# Editing a minibinder against an Asgard group exonuclease

Target, an Asgard group exonuclease (possibly a single domain): MNNGKIIVQLHNFSGINTCREFVKIALGLGAREIVFSKAAGTGATAGVPIAQKLAHSKKANVLYLQEIEDAIELISPDYVYLFIKRPFSKEVFNPEEIINSYKEDKTILLIFGGAEPGITKRELEYGIPVYFNKVNELGCLGEVTLALYQLRNLIEDD

Starting minibinder: MKKELKRGGDKIIIYIPKDEEEIIEVNGEKVNPDNIAHVAYASDGELKNYAFLELSRDRKLLEKIIKRVFKDFGEEEKFEEFMKKVKEL

The predicted pose of the binder on its target:
């Protein structure tokens, strides 16, 4: 039985530090497929190259794309989850559901938004909007940390 | 292996290393041959898409990216021949 893929994407961000820390967190929690999209300013020109350099040391893949639609077209994920605050999301992040899909050789794309505007209302049609129960305003770095930690715990036996 | 496609003001460069030790120079910069394909797409002098894909782990995604590039540049009929050469590496 082959496991699928869990891919993380940072969308609509502007800053070198956010890009660098996002990739460091993702790699540290076991992700090896990372997408950046719609970066502004030095996020695009310096941040993405720095992130790629870090990912390369871990044999991880990095894509920089313009839109969420591009990522969906190229990756063809089976499921897309959009991390966005209420009231734009009505479903709680369910790591057990995602891991069940992962164990069935499915590709899951988790999209996190950078600081304002991040993921827009128009972009909600691309996936399932989710939030974390019992927490408020983590930001993209907190969100990717919490999501990947919970998923990793369910994959590992111990 | 290097492939360059041009269409008007748009340009793409595809580098696929022969092996992990091959050093490839792109516009004066050395590209790490550590089994990583380097696909860069620019339109009107602006970088539009960028991919660093380890050949051993995600060749299907690499193939999809390259196919889209050949289609966008009007050379879709040459894609299969190019990918045949890549698979021989």
């Amino acid at each position: 039985m082959n496991n699928g893929k869990i891919i993380v994407q940072l969308h609509n961000f502007s800053g070198i530090n956010t890009c660098r820390e996002f990739v460091k967190i993702a790699l540290g929690l076991g992700a090896r497929e990372i997408v950046f999209s719609k970066a502004a300013g030095t996020g695009a020109t310096a941040g993405v190259p720095i992130a790629q350099k870090l990912a390369h040391s871990k044999k991880a893949n990095v894509l920089y794309l313009q839109e969420i639609e591009d990522a969906i077209e190229l990756i063809s994920p089976d499921y897309v989850y959009l991390f966005i605050k209420r009231p734009f999301s009505k479903e709680v992040f369910n790591p057990e559901e995602i891991i069940n899909s992962y164990k069935e050789d499915k590709t899951i794309l988790l999209i996190f938004g950078g600081a304002e505007p991040g993921i827009t209302k128009r972009e909600l049609e691309y996936g399932i909007p989710v939030y974390f129960n019992k927490v408020n305003e983590l930001g993209c770095l907190g969100e990717v940390t919490l999501a990947l930690y919970q998923l990793r715990n369910l994959i590992e036996d111990d | 292996m290097k492939k360059e496609l041009k269409r008007g003001g748009d340009k793409i460069i595809i580098y696929i290393p022969k092996d992990e030790e091959e050093i490839i120079e792109v516009n004066g910069e050395k590209v790490n041959p550590d089994n990583i394909a380097h696909v860069a797409y620019a339109s009107d002098g602006e970088l539009k898409n960028y991919a660093f894909l380890e050949l051993s782990r995600d060749r299907k995604l690499l193939e999809k990216i390259i196919k889209r590039v050949f289609k966008d540049f009007g050379e879709e009929e040459k894609f299969e021949e190019f990918m045949k050469k890549v698979k021989e590496l």

All structures and binding outcomes here are computed predictions, not experimental measurements.

## Trial 1: D34W and R68H

The starting design is the first template. Its loop residue Asp34 forms a salt bridge with target Lys59, while helical Arg68 pairs with target Asp70 and Glu73. The model says D34W with R68H weakens the interface. The variant cannot be placed reliably, plausibly because both edits remove complementary charges.

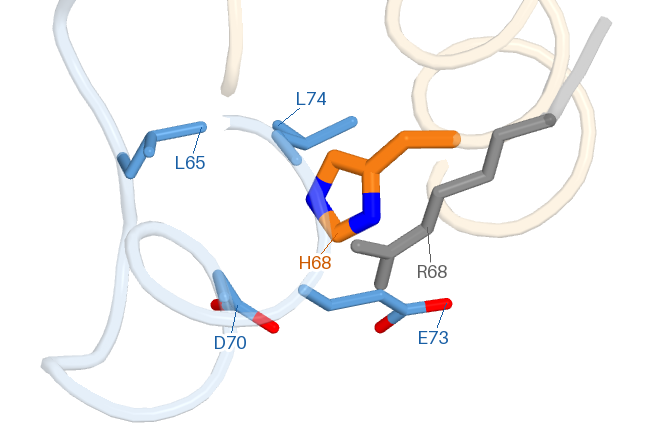
R68H near target Asp70 and Glu73, with the old side chain gray, the new one orange and target residues blue. Here and below, any dashes link polar atoms that lie close in one sampled model; the discussion ignores those that don't recur across predictions.

## Trial 2: R68Y

Now only the binder's Arg68 changes, giving up its acidic partners. R68Y likely makes a looser binder than the template. The pose is again uncertain, suggesting that a neutral ring cannot replace a long, positive side chain here.

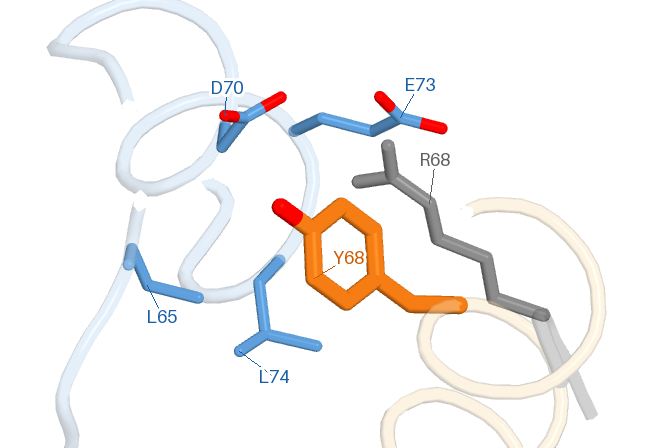
R68Y with target Asp70, Glu73 and Leu74.

## Trial 3: K48F and D58E

Binder Lys48, on the contact strand, makes a backbone hydrogen bond to target Gln66. Binder Asp58 pairs with target Lys5 but also lies near the like-charged target Glu33. Together, K48F and D58E reduce predicted binding. With no dependable pose, neither edit can be singled out.

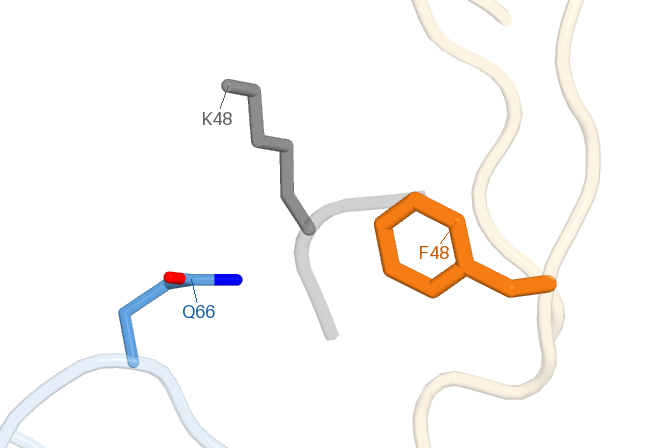
K48F, overlaid on the template's pose, with target Gln66.

## Trial 4: F52Y and R57A

Binder Phe52 rests against target Gln52 and pairs backbones with target Val62, while binder Arg57 only grazes target Lys59. Modelled engagement wanes with F52Y and R57A. No trustworthy pose emerges, and the modest original contact of Arg57 offers little explanation.

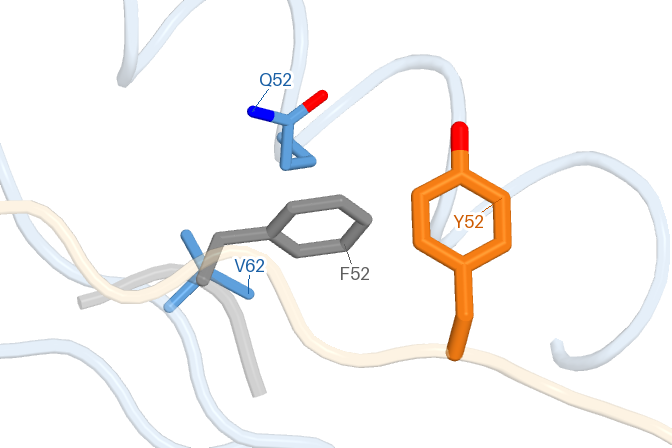
F52Y, overlaid on the template's pose, with target Gln52 and Val62.

## Trial 5: F52Y and K71R

The same Phe52 edit now accompanies one at binder Lys71, a helix residue without a lasting target contact. The model says F52Y with K71R strengthens the interface, so this becomes the template.

Tyr52 keeps the old contacts, and also leans against and hydrogen-bonds to target His56. Arg71 forms a salt bridge with target Glu73. Either the added hydroxyl or arginine's reach could help. Since F52Y is tolerated here, R57A becomes the likelier problem in trial 4.

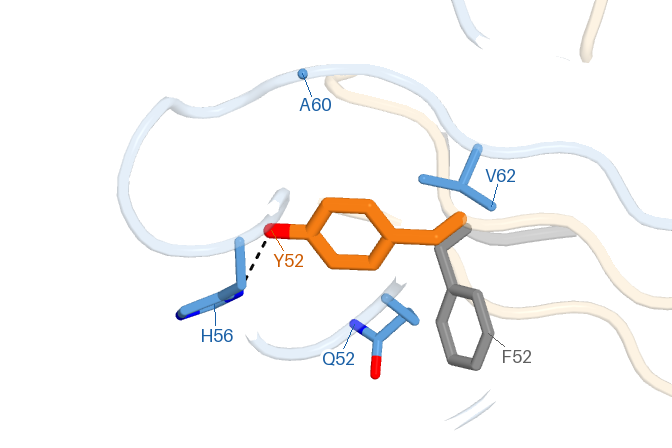
F52Y with target Gln52, His56 and Val62.

## Trial 6: E54N

Binder Glu54 lies against target Lys59 and makes a backbone hydrogen bond to target Asn61. E54N likely leaves binding neither tighter nor looser, and the template stays. Asn54 only brushes target Asn61. Binder Ile36 gains contact with target His56 while binder Leu47 leaves target Tyr64, so gains and losses may cancel.

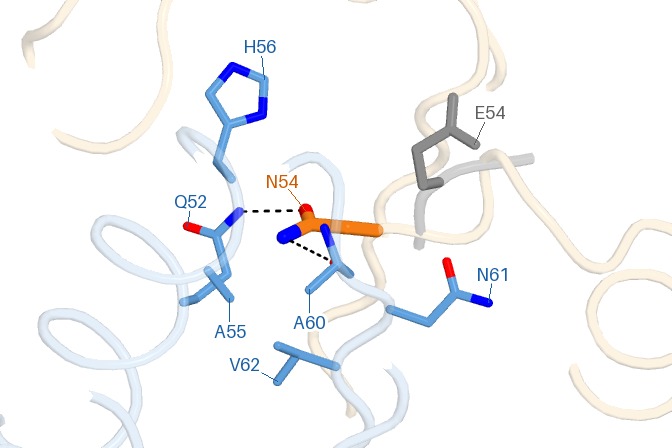
E54N with target Ala60, Asn61 and Val62.

## Trial 7: V31E and H38Y

Binder Val31 has no regular target partner, and binder His38 just skims target Gln52. Combining V31E and H38Y lowers predicted binding. Glu31 faintly touches target Lys53, and Tyr38 finds no steady contact. The damage may be indirect, since binder Tyr52 loses its hold on target His56.

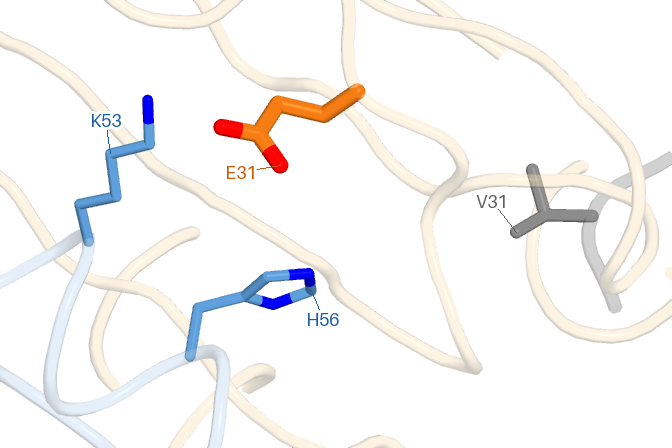
V31E with target Lys53 and His56.

## Trial 8: E54A and R68N

Binder Glu54 contacts target Lys59 and Asn61, while binder Arg68 makes its salt bridges and lies against target Leu74. Computed engagement falls sharply with E54A and R68N. The model finds no convincing pose. Losing Arg68 fits the earlier setbacks, though E54A may contribute.

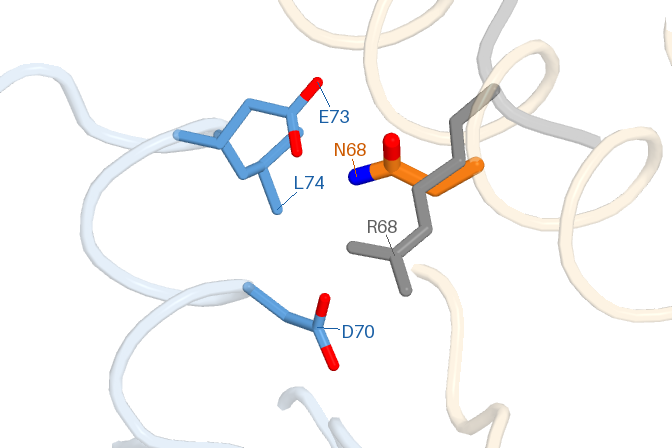
R68N with target Asp70, Glu73 and Leu74.

## Trial 9: L47F and K48L

Binder Leu47 sits against target Tyr64, and neighboring Lys48 contacts target Gln66. The model says L47F with K48L weakens the interface. Phe47 has no stable partner, while Leu48 settles against target Ala44, Thr45 and Tyr64. Binder Tyr50 loses packing with target Gln52, and binder Tyr52 leaves target His56. The new hydrophobic contacts apparently fail to compensate.

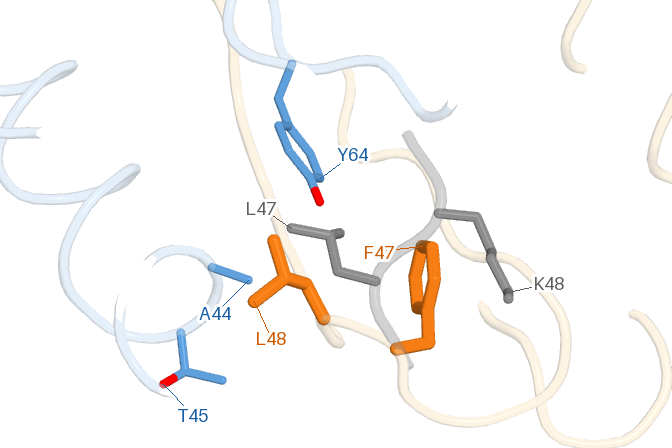
L47F and K48L with target Ala44, Thr45 and Tyr64.

## Trial 10: L47I

This edit changes only the shape of the binder side chain touching target Tyr64. L47I likely loosens binding relative to the template. Ile47 makes no lasting contact, and the hydrogen bonds from binder Lys48 to target Gln66 and binder Tyr52 to target His56 disappear. As phenylalanine also loses contact here, leucine's particular shape seems to matter.

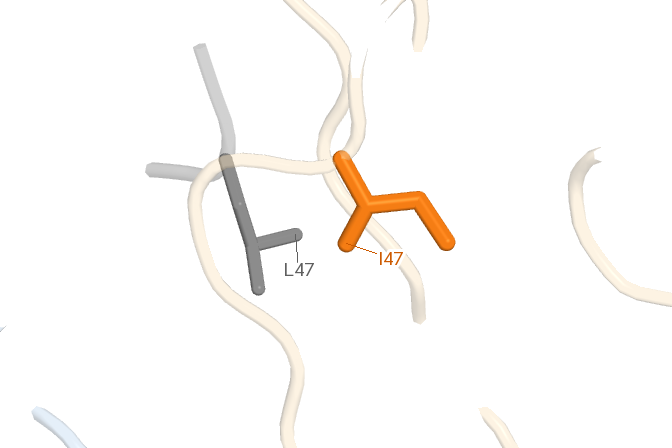
L47I, with no target residue close enough to draw.

## Trial 11: K48E and N49G

Binder Lys48 hydrogen-bonds to target Gln66 through the backbone, and binder Asn49 lightly touches target Tyr64, Leu65 and Gln66. K48E with N49G reduces predicted binding. The pose is unreliable. Glycine could destabilize the strand, or losing lysine could be responsible.

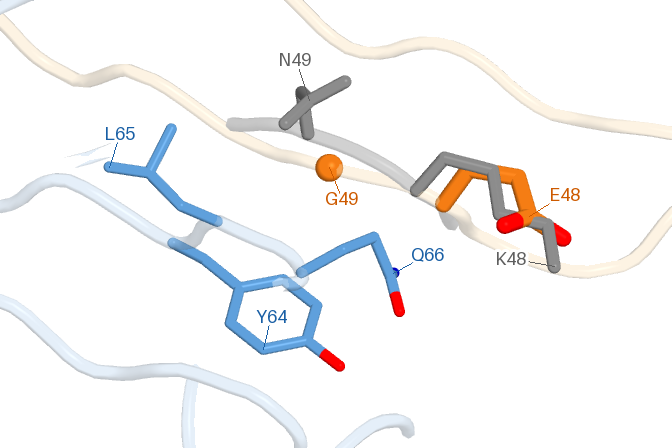
K48E and N49G with target Tyr64, Leu65 and Gln66.

## Trial 12: Y50H and R71L

Binder Tyr50 hydrogen-bonds to target Gln52, nestles against it and target Tyr64, and pairs backbones with the latter. Binder Arg71 bridges to target Glu73. Modelled engagement drops steeply with Y50H and R71L. No credible pose remains. Leucine cannot form the salt bridge and histidine offers a smaller ring, but their effects cannot be separated.

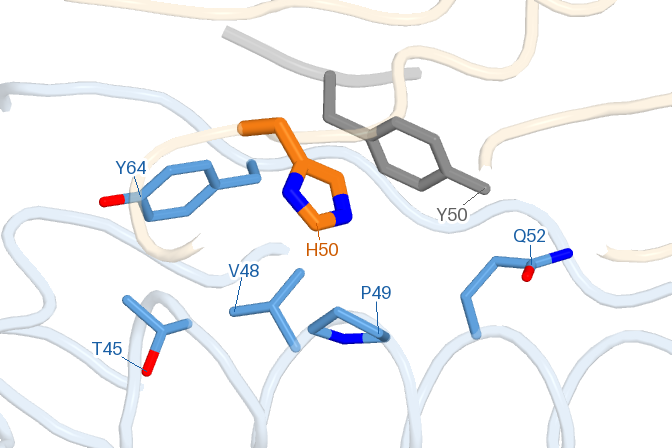
Y50H, overlaid on the template's pose, with target Val48, Gln52 and Tyr64.

## Trial 13: K48Y

Binder Lys48, the partner of target Gln66, now changes alone. The model says K48Y weakens the interface. Tyr48 merely grazes target Tyr64, while binder Leu47 loses that residue and binder Tyr52 loses its hydrogen bond to target His56. With every replacement at 48 faring worse, lysine probably helps seat this end of the strand.

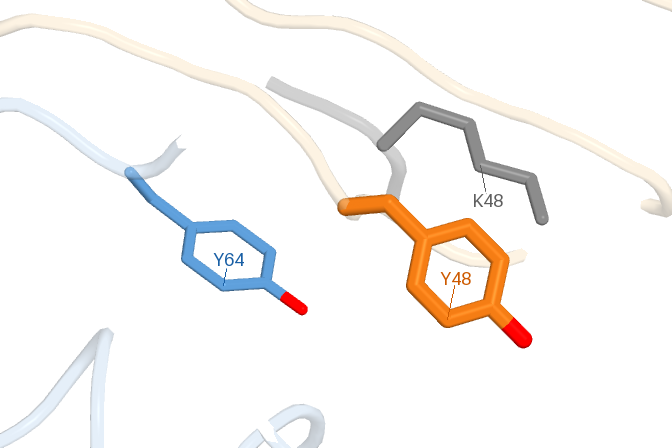
K48Y with target Tyr64.

## Trial 14: V31E

Binder Val31, which has no consistent target contact, is edited this time without H38Y. V31E likely gives a tighter binder, and it joins the template.

Glu31 has no steady partner either. Binder Leu47 gains packing with target Val48, while binder Arg71 loses its salt bridge. The contacts do not clearly explain the gain, but the result points to H38Y, or the combination, as the trouble in trial 7.

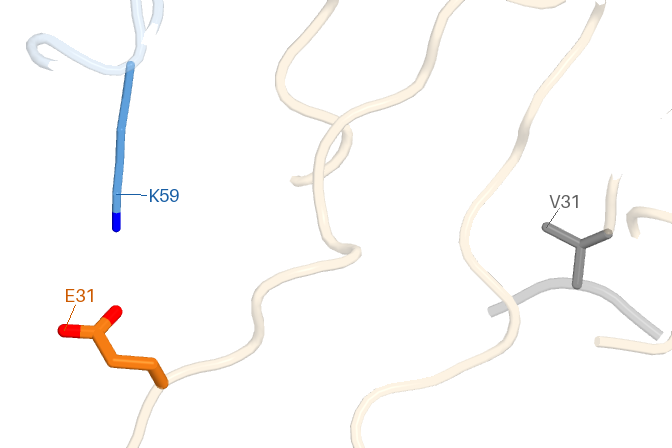
V31E with target Lys59.

## Trial 15: N49I and E54N

Binder Asn49 brushes target Tyr64 and Leu65, and binder Glu54 makes its backbone hydrogen bond to target Asn61. N49I with E54N greatly boosts predicted binding, and both are carried forward.

Ile49 lies against target Leu65. Asn54 keeps the backbone bond and adds hydrogen bonding to target Asn61 and the backbone of target Lys59. Binder Arg71 regains its salt bridge. Isoleucine suits both a strand and a hydrophobic neighbor, and E54N was neutral on an earlier template, so N49I may drive the gain. It is never tested alone, however, and the edits may cooperate.

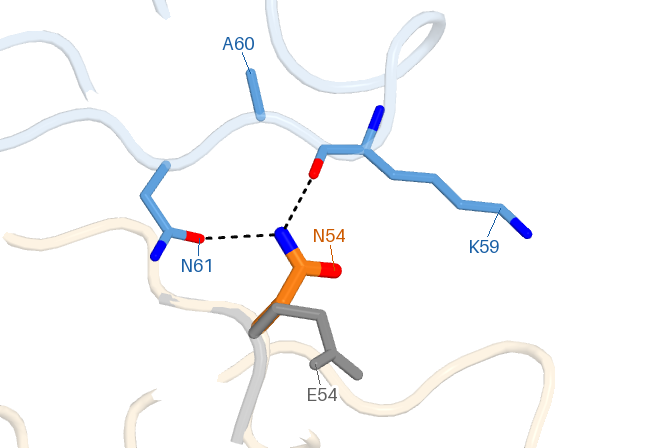
E54N with target Lys59, Ala60 and Asn61.

## Trial 16: H38Y and Y50S

Binder His38 has no steady contact here. Binder Tyr50 rests against target Val48 and Gln52 and pairs backbones with target Tyr64. Computed engagement persists about unchanged with H38Y and Y50S, so the template stays. Tyr38 skims target Gln52, while Ser50 hydrogen-bonds to it and preserves the backbone pairing. That pairing may matter more than the ring, at least alongside Tyr38.

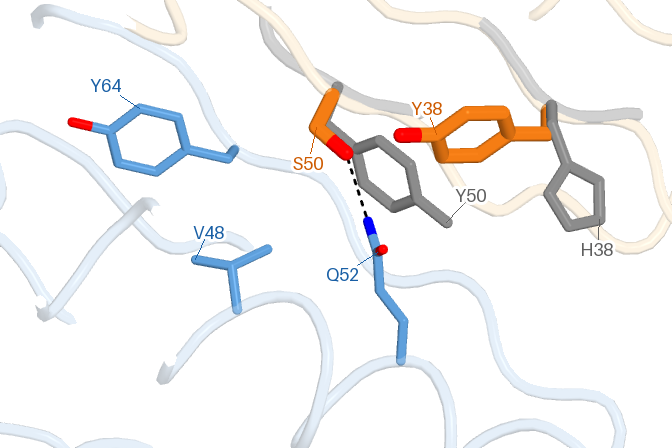
Y50S and H38Y with target Val48, Gln52 and Tyr64.

## The best design and what the target wants

The best design comes from trial 15. It carries V31E, N49I, F52Y, E54N and K71R, and is predicted to bind far better than the start, with a confidently modelled interface.

Final sequence: MKKELKRGGDKIIIYIPKDEEEIIEVNGEKENPDNIAHVAYASDGELKIYAYLNLSRDRKLLEKIIKRVFRDFGEEEKFEEFMKKVKEL

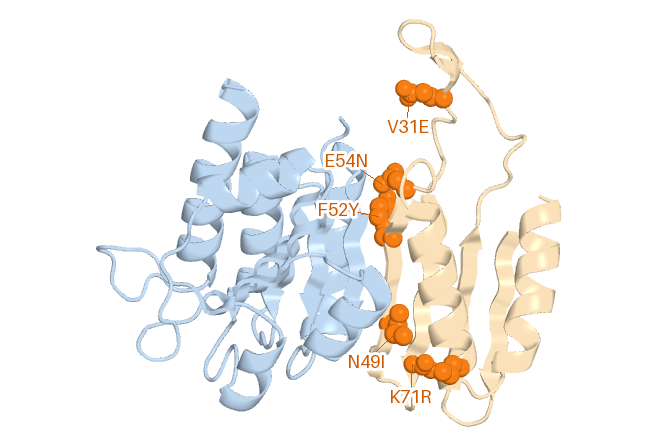
The whole complex, with the target pale blue, the binder pale orange and changed side chains as orange spheres.

The predictions favor a binder strand whose positions 50 and 52 pair backbones with target Tyr64 and Val62. Along it, they prefer leucine at 47 against target Ala44, Val48 and Tyr64, lysine at 48 beside target Gln66, and isoleucine at 49 against target Leu65. Position 50 can accept tyrosine or serine, depending on context. Tyrosine at 52 reaches target His56, and asparagine at 54, alongside Ile49, bonds to target Lys59 and Asn61. Away from the steady contacts, glutamate is favored at 31.

The adjoining loop and helix supply complementary charges: binder Arg57 for target Glu33, Asp58 for target Lys5, Arg68 for target Asp70 and Glu73, and Arg71 for target Glu73. Binder Leu61 and Ile65 provide hydrophobic cover for target Leu74.

The predictions most clearly disfavor replacing binder Arg68, Leu47 or Lys48. Removing Arg57 or putting glycine at 49 also looks risky, although that evidence comes only from paired edits.